Biochemist: The target is a bAvd-like domain-containing protein from the Parcubacteria group.

Target sequence: MARYDHTPIFQKAYILTVNVYKATSNFKREYKYTLGEKTKLLCNDLLDLIVVVNSAENKLELLEKLNNKLETLRIHLRLAFDLKAISRGQLGELNRQIEEIGRQIGGWQKWAHR

Starting binder: GISKEDKLDFLFELREASSKIYNAGWDAILAAGDDDDDDDEELNAAIDIVDSVKKAISDAIDELINEVLQ

Backbone model:
């Protein structure tokens, strides 16, 4: 029973990752191996960081890196929408998922400051 | 006086409230439009407003948290 895969933040980040892979799989060739690839790699980095944060003694610096990765992901998704690679509905749903992960990071930050 | 822990609790509660505002903004945007209208100028402006409000609140809360942690 691995502790990281039972945390809400990991479960939500995994769902987000699957949804980003699905959304980018339909990109035009122009964007697929550039924007699409980078967006998927950001999601992979998020999952990797969550695993490390879960076991880290000093979480605060890693939680700030997680927040920075989430913000970078928002920027990439907005660019994808502006390029019409994803729809407004896709942007909204993905941003909601990112916001929920941000809420989970905030909970961890609050706990770590105590 | 107000403890450091109580100040942080308040600021994290404000962050939680800001998330509800952000999600409500997106709910309104999606209710007002269709995917076929990706070029809707009013809806795109609404996205910019929702993003700007989120960033302004987040930046203010982060700054106040950093002041408490000094």
């Amino acid at each position: 029973m691995a502790r990281y895969d039972h945390t809400p933040i990991f479960q939500k980040a995994y769902i987000l990752t699957v949804n980003v892979y699905k959304a980018t799989s339909n990109f035009k060739r122009e964007y697929k191996y550039t924007l699409g690839e980078k967006t998927k790699l950001l999601c992979n980095d998020l999952l990797d960081l969550i695993v490390v944060v879960n076991s880290a003694e000093n979480k605060l610096e890693l939680l700030e890196k997680l927040n920075n990765k989430l913000e970078t992901l928002r920027i990439h998704l907005r660019l994808a929408f502006d390029l019409k690679a994803i729809s407004r509905g896709q942007l909204g749903e993905l941003n909601r998922q990112i916001e929920e992960i941000g809420r989970q990071i905030g909970g961890w930050q609050k706990w770590a400051h105590r | 006086g107000i403890s450091k822990e109580d100040k942080l609790d308040f600021l994290f509660e404000l962050r939680e409230a800001s998330s509800k505002i952000y999600n409500a903004g997106w709910d309104a945007i999606l209710a007002a439009g269709d995917d076929d209208d990706d070029d809707d100028e009013e809806l795109n402006a609404a996205i910019d407003i929702v993003d700007s409000v989120k960033k302004a609140i987040s930046d203010a809360i982060d700054e106040l948290i950093n002041e408490v942690l000094q």

Structural biologist: All structures and outcomes here are computed predictions, untested by experiment.

Biochemist: How does Tyr22His/Asn23Tyr/Asp51Arg affect the bound state?

Structural biologist: It is predicted to be greatly destabilised, with no reliable pose. In the starting design, helix 1's Tyr22 hydrogen-bonds to target Arg74 and Asn95, while helix 2's Asp51 pairs with target Arg78, which might repel an arginine. No single replacement can be blamed.

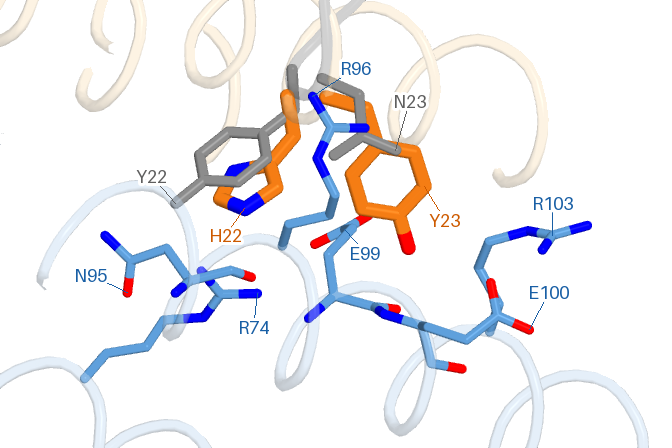
Asn23Tyr and Tyr22His overlaid on the earlier pose near target Arg74, Asn95 and Glu99, with old side chains gray, new ones orange and target residues blue. Here and below, any dashes link polar atoms that lie close in one sampled model; the discussion ignores those that don't recur across predictions.

Biochemist: Imagine Leu8Val/Asp9Tyr/Leu43Phe instead. How would affinity compare?

Structural biologist: Predicted affinity is lower. In helix 1, the shorter Val8 scarcely reaches target His113, and Tyr9 trades salt bridges with target Lys110 and Arg114 for packing on Lys110. Helix 2's Phe43 meets target Arg88, as leucine does.

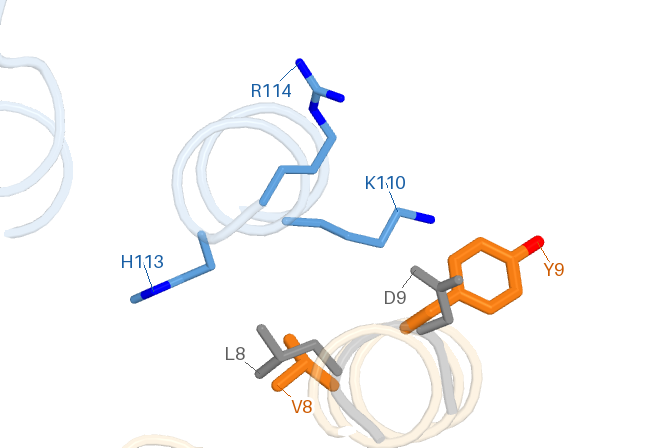
Asp9Tyr and Leu8Val beside target Lys110, His113 and Arg114.

Biochemist: Does Glu5Tyr/Glu16Gln, in helix 1, undermine the working design?

Structural biologist: No, it keeps pace in the predictions, but is not adopted. Tyr5 loses the salt bridge to target Arg114. Gln16 swaps the one to target Arg103 for hydrogen bonds and packing, so neither charge seems essential.

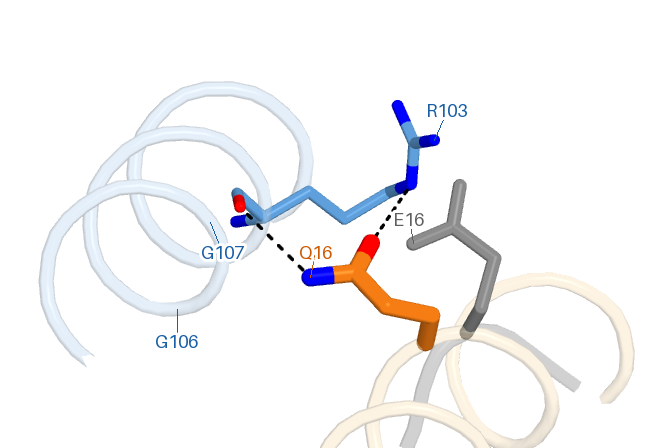
Glu16Gln beside target Arg103, Gly106 and Gly107.

Biochemist: With Asp9Trp/Asp27Gln/Lys54Asn, is binding stronger or weaker?

Structural biologist: Much weaker, as modelled. Each replacement removes a charge and its pairing: binder Asp9 with target Lys110 and Arg114, Asp27 with target Arg96, and helix 2's Lys54 with target Glu99. The new side chains only graze the target.

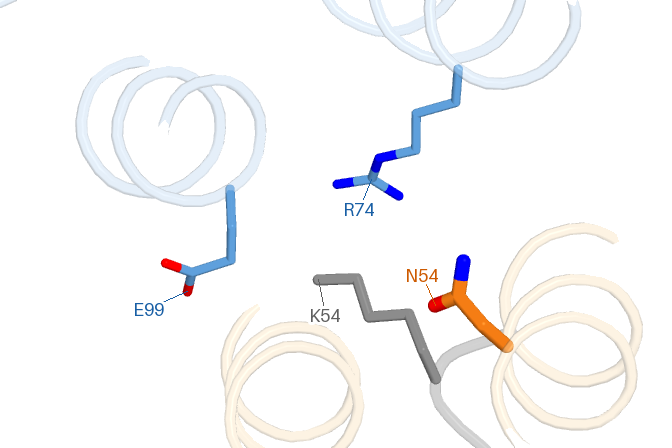
Lys54Asn near target Arg74 and Glu99.

Biochemist: Does Phe12Tyr/Glu16Met, in helix 1, strengthen or weaken the complex?

Structural biologist: It is predicted to strengthen it, and becomes the working design. Tyr12 keeps phenylalanine's packing on target Gln109 and Lys110, leaving Gly106 and reaching His113. Met16 gives up the salt bridge but lies across target Arg103, Gly106 and Gly107. Glycines leave backbone exposed, which plausibly suits a flexible nonpolar chain, though the replacements share the credit.

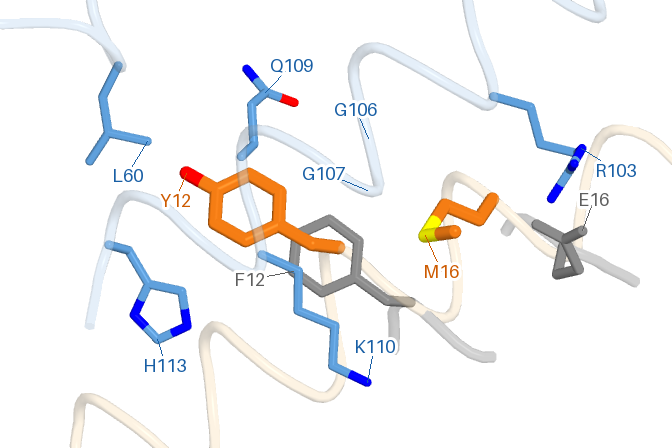
Phe12Tyr and Glu16Met against target Arg103, Gly106, Gly107, Gln109, Lys110 and His113.

Biochemist: Would Ala45Glu/Lys54Tyr, in helix 2, make this a weaker binder?

Structural biologist: Yes, far weaker by prediction. Binder position 45 makes no lasting contact either way. Tyr54 hydrogen-bonds to target Arg74 and Glu99, but these bonds may not make up for lysine's salt bridge to Glu99.

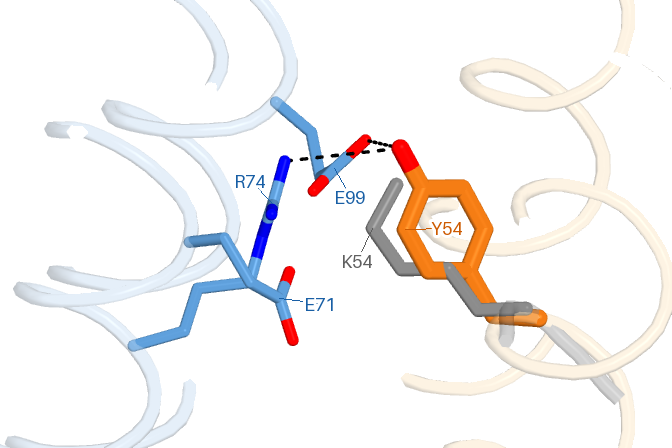
Lys54Tyr near target Glu71, Arg74 and Glu99.

Biochemist: What does Ser18Ala/Lys20Arg/Ser58Lys do to the bound state?

Structural biologist: It is destabilised in the model. None of these helical positions steadily touches the target, before or after, so direct contacts offer no explanation. Elsewhere, binder Arg15 loses its salt bridge to target Glu64.

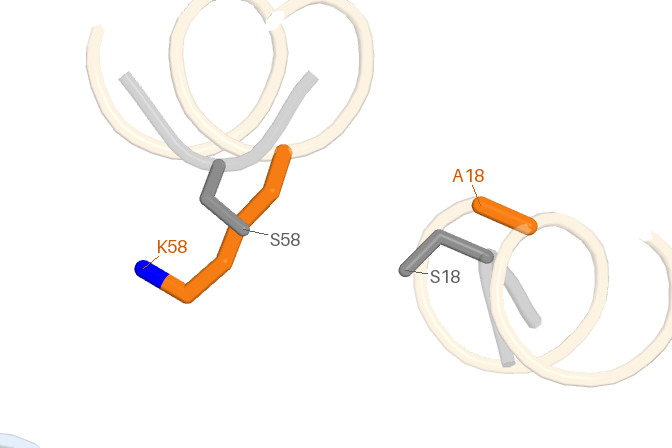
Ser58Lys and Ser18Ala, with no target residue close enough to draw.

Biochemist: Suppose the variant is Asp35Pro/Lys54Tyr. What happens to affinity?

Structural biologist: Computed affinity is much lower. Pro35, in the binder's loop, gains packing on target Gly89. Tyr54 again offers target Glu99 a hydrogen bond in place of a salt bridge, possibly a poor exchange.

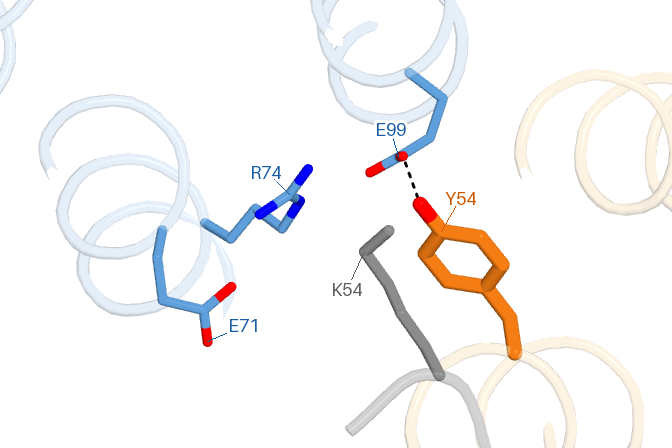
Lys54Tyr with target Glu71, Arg74 and Glu99.

Biochemist: Does Lys20Arg/Asp35Pro/Asp51Tyr undermine what already works?

Structural biologist: No, it is predicted to build on it, and becomes the working design. Tyr51 abandons aspartate's salt bridge with target Arg78 to pack on target Leu91 and hydrogen-bond to Gly92's backbone, using both ring and hydroxyl. Pro35 rests on target Gly89, and Arg20 just brushes target Arg103. The pose shifts, costing binder Tyr22 its hydrogen bonds to target Arg74 and Asn95, so the gain may reflect the whole rearrangement.

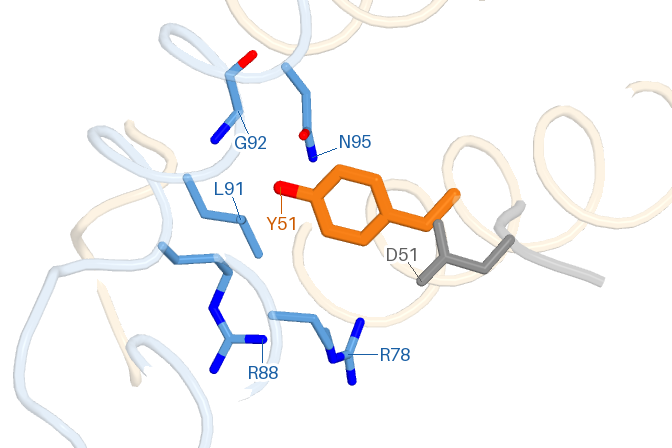
Asp51Tyr among target Arg78, Arg88, Leu91, Gly92 and Asn95.

Biochemist: Stronger or weaker for Glu5Tyr/Asn23Tyr/Trp26Leu, all in helix 1?

Structural biologist: Predicted to be much weaker, without a trustworthy pose. In the working design, Asn23 hydrogen-bonds to target Glu100, while Trp26 covers target Gly89, Gly92 and Arg96 and hydrogen-bonds to Glu93. Leucine has neither that breadth nor a donor. Glu5Tyr, tolerated earlier, is less suspect.

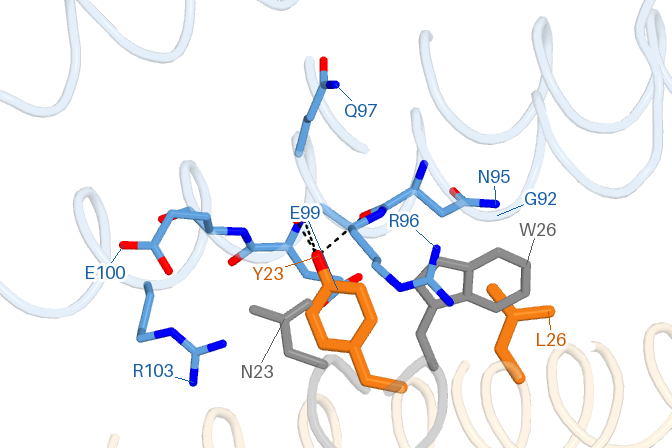
Asn23Tyr and Trp26Leu near target Gly92, Arg96 and Glu100.

Biochemist: Is the complex strengthened or weakened by Tyr12Lys/Leu30Met?

Structural biologist: Greatly weakened, the predictions say. Tyr12 packs against target Leu60, Gln109, Lys110 and His113, whereas lysine only skims Gln109, and binder Asp9 loses its salt bridges too. Position 30, further along helix 1, has little contact to lose, so the missing ring is the likelier cause.

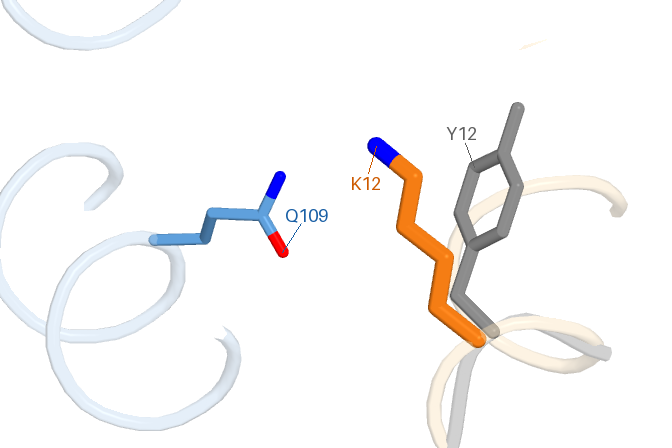
Tyr12Lys near target Gln109, with the old binder overlaid on the new pose.

Biochemist: I wonder whether Ser19Asn/Ile47Trp makes a weaker binder.

Structural biologist: Not weaker, just equivalent in the predictions, so the working design stays. Helix 1's Asn19 hydrogen-bonds to target Glu99, as serine does. Helix 2's Trp47 keeps the packing on target Arg88 and adds Leu91. Binder Asp9 and Glu13 lose packing on target Lys110, perhaps offsetting that.

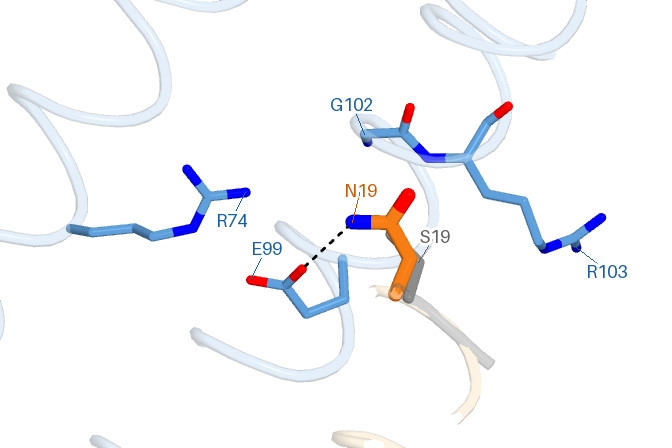
Ser19Asn beside target Glu99, Gly102 and Arg103.

Biochemist: How would you characterise the bound state with Asp38Asn/Lys54Tyr?

Structural biologist: Strongly destabilised, as computed. The loop's Asp38 has only a glancing contact with target Arg88 to lose. Tyr54 hydrogen-bonds to target Arg74 and Glu99, but again lacks the salt bridge, the more likely problem.

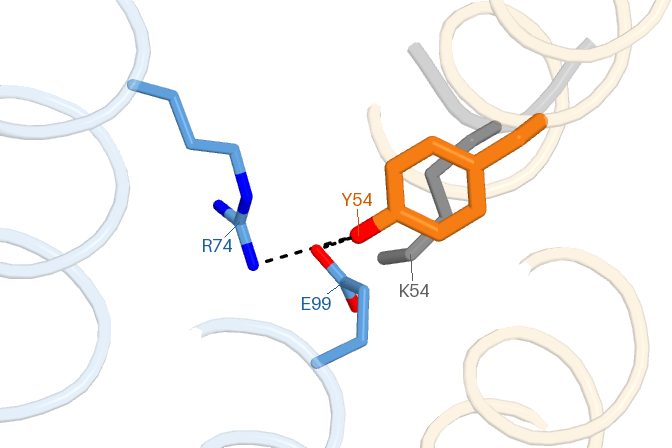
Lys54Tyr beside target Arg74 and Glu99.

Biochemist: Picture Lys54Tyr/Ile65Arg, in helix 2. How does affinity compare?

Structural biologist: It is expected to be far lower, and no dependable pose emerges. Binder Ile65 hardly touches target Glu64 beforehand, so suspicion falls again on losing Lys54, although the arginine could contribute.

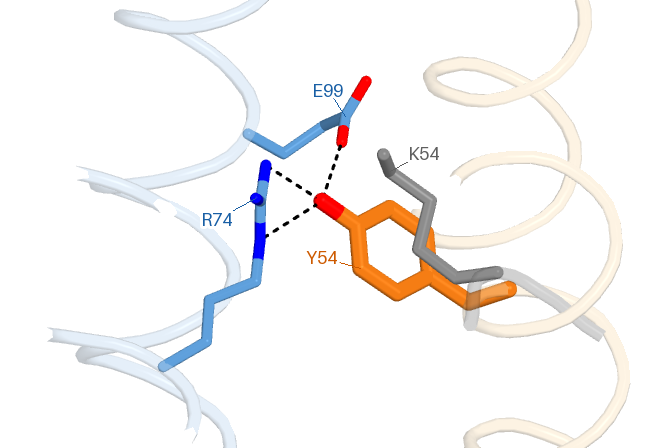
Lys54Tyr near target Arg74 and Glu99.

Biochemist: Does Arg15Thr/Asn23Trp, in helix 1, undermine the working design?

Structural biologist: Yes, severely in the model, which finds no convincing pose. Arg15 pairs with target Glu64, hydrogen-bonds to Gln109 and packs on Asn67 and Gly106, a reach threonine lacks. Every variant with an aromatic at binder position 23 has also lacked a reliable pose, suggesting crowding.

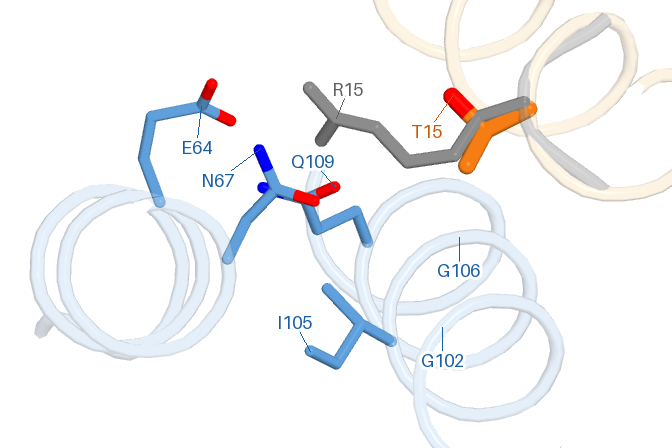
Arg15Thr overlaid on the earlier pose near target Glu64, Asn67, Gly106 and Gln109.

Biochemist: Is binding stronger or weaker with Ile47Val/Lys54Tyr/Lys55Asp, in helix 2?

Structural biologist: Much weaker, by prediction. Val47 still packs on target Arg88, and Asp55 swaps lysine's partner, target Glu71, for Arg74 and Arg78. Tyr54 again forfeits the salt bridge to target Glu99. Every variant lacking Lys54 fares far worse, though none changes it alone.

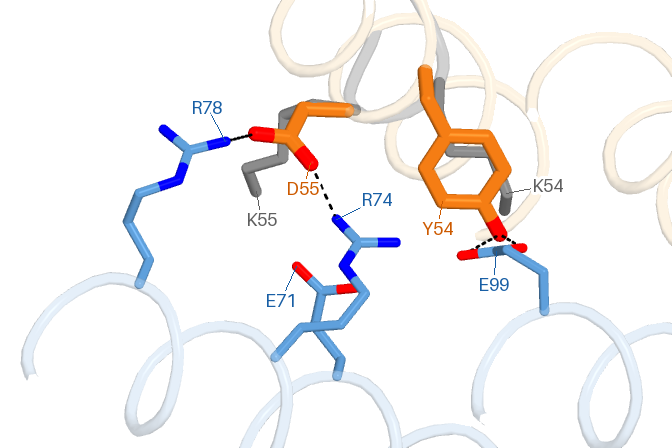
Lys54Tyr and Lys55Asp among target Glu71, Arg74, Arg78 and Glu99.

Biochemist: Which design comes out best?

Structural biologist: The one carrying Phe12Tyr/Glu16Met/Lys20Arg/Asp35Pro/Asp51Tyr, predicted to improve on the start, with a confidently modelled interface.

Final sequence: GISKEDKLDFLYELRMASSRIYNAGWDAILAAGDPDDDDDEELNAAIDIVYSVKKAISDAIDELINEVLQ

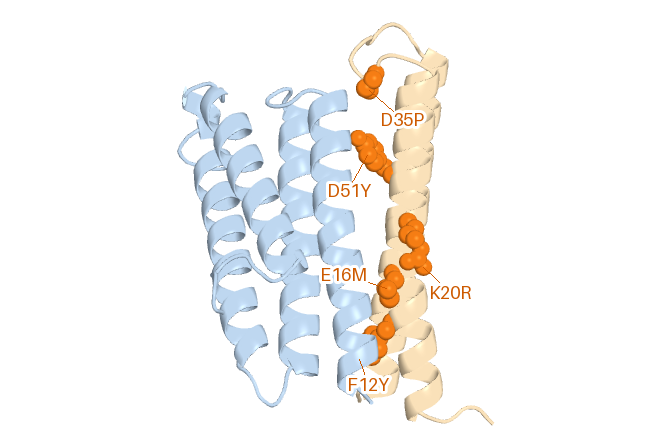
The final complex, target pale blue and binder pale orange, with side chains that differ from the start as orange spheres.

Biochemist: What does this target want from a binder?

Structural biologist: The predictions favor broad or flexible side chains along its glycine-bearing helix: binder Tyr12 by target Gln109 and His113, Met16 over Gly106 and Gly107, Trp26 over Gly89 and Gly92, and Tyr51 on Leu91. They favor complementary charges at binder Asp9, facing target Lys110 and Arg114, at Arg15, facing Glu64, and especially at Lys54, facing Glu99. Binder position 19 suits a small hydrogen-bonding residue, and 47 a nonpolar one.

They disfavor aromatics at binder positions 9, 23 and 54, lysine at 12, and shorter side chains at 15 or 26. All of this is inferred from combined replacements, and extra contacts alone do not guarantee better predicted binding.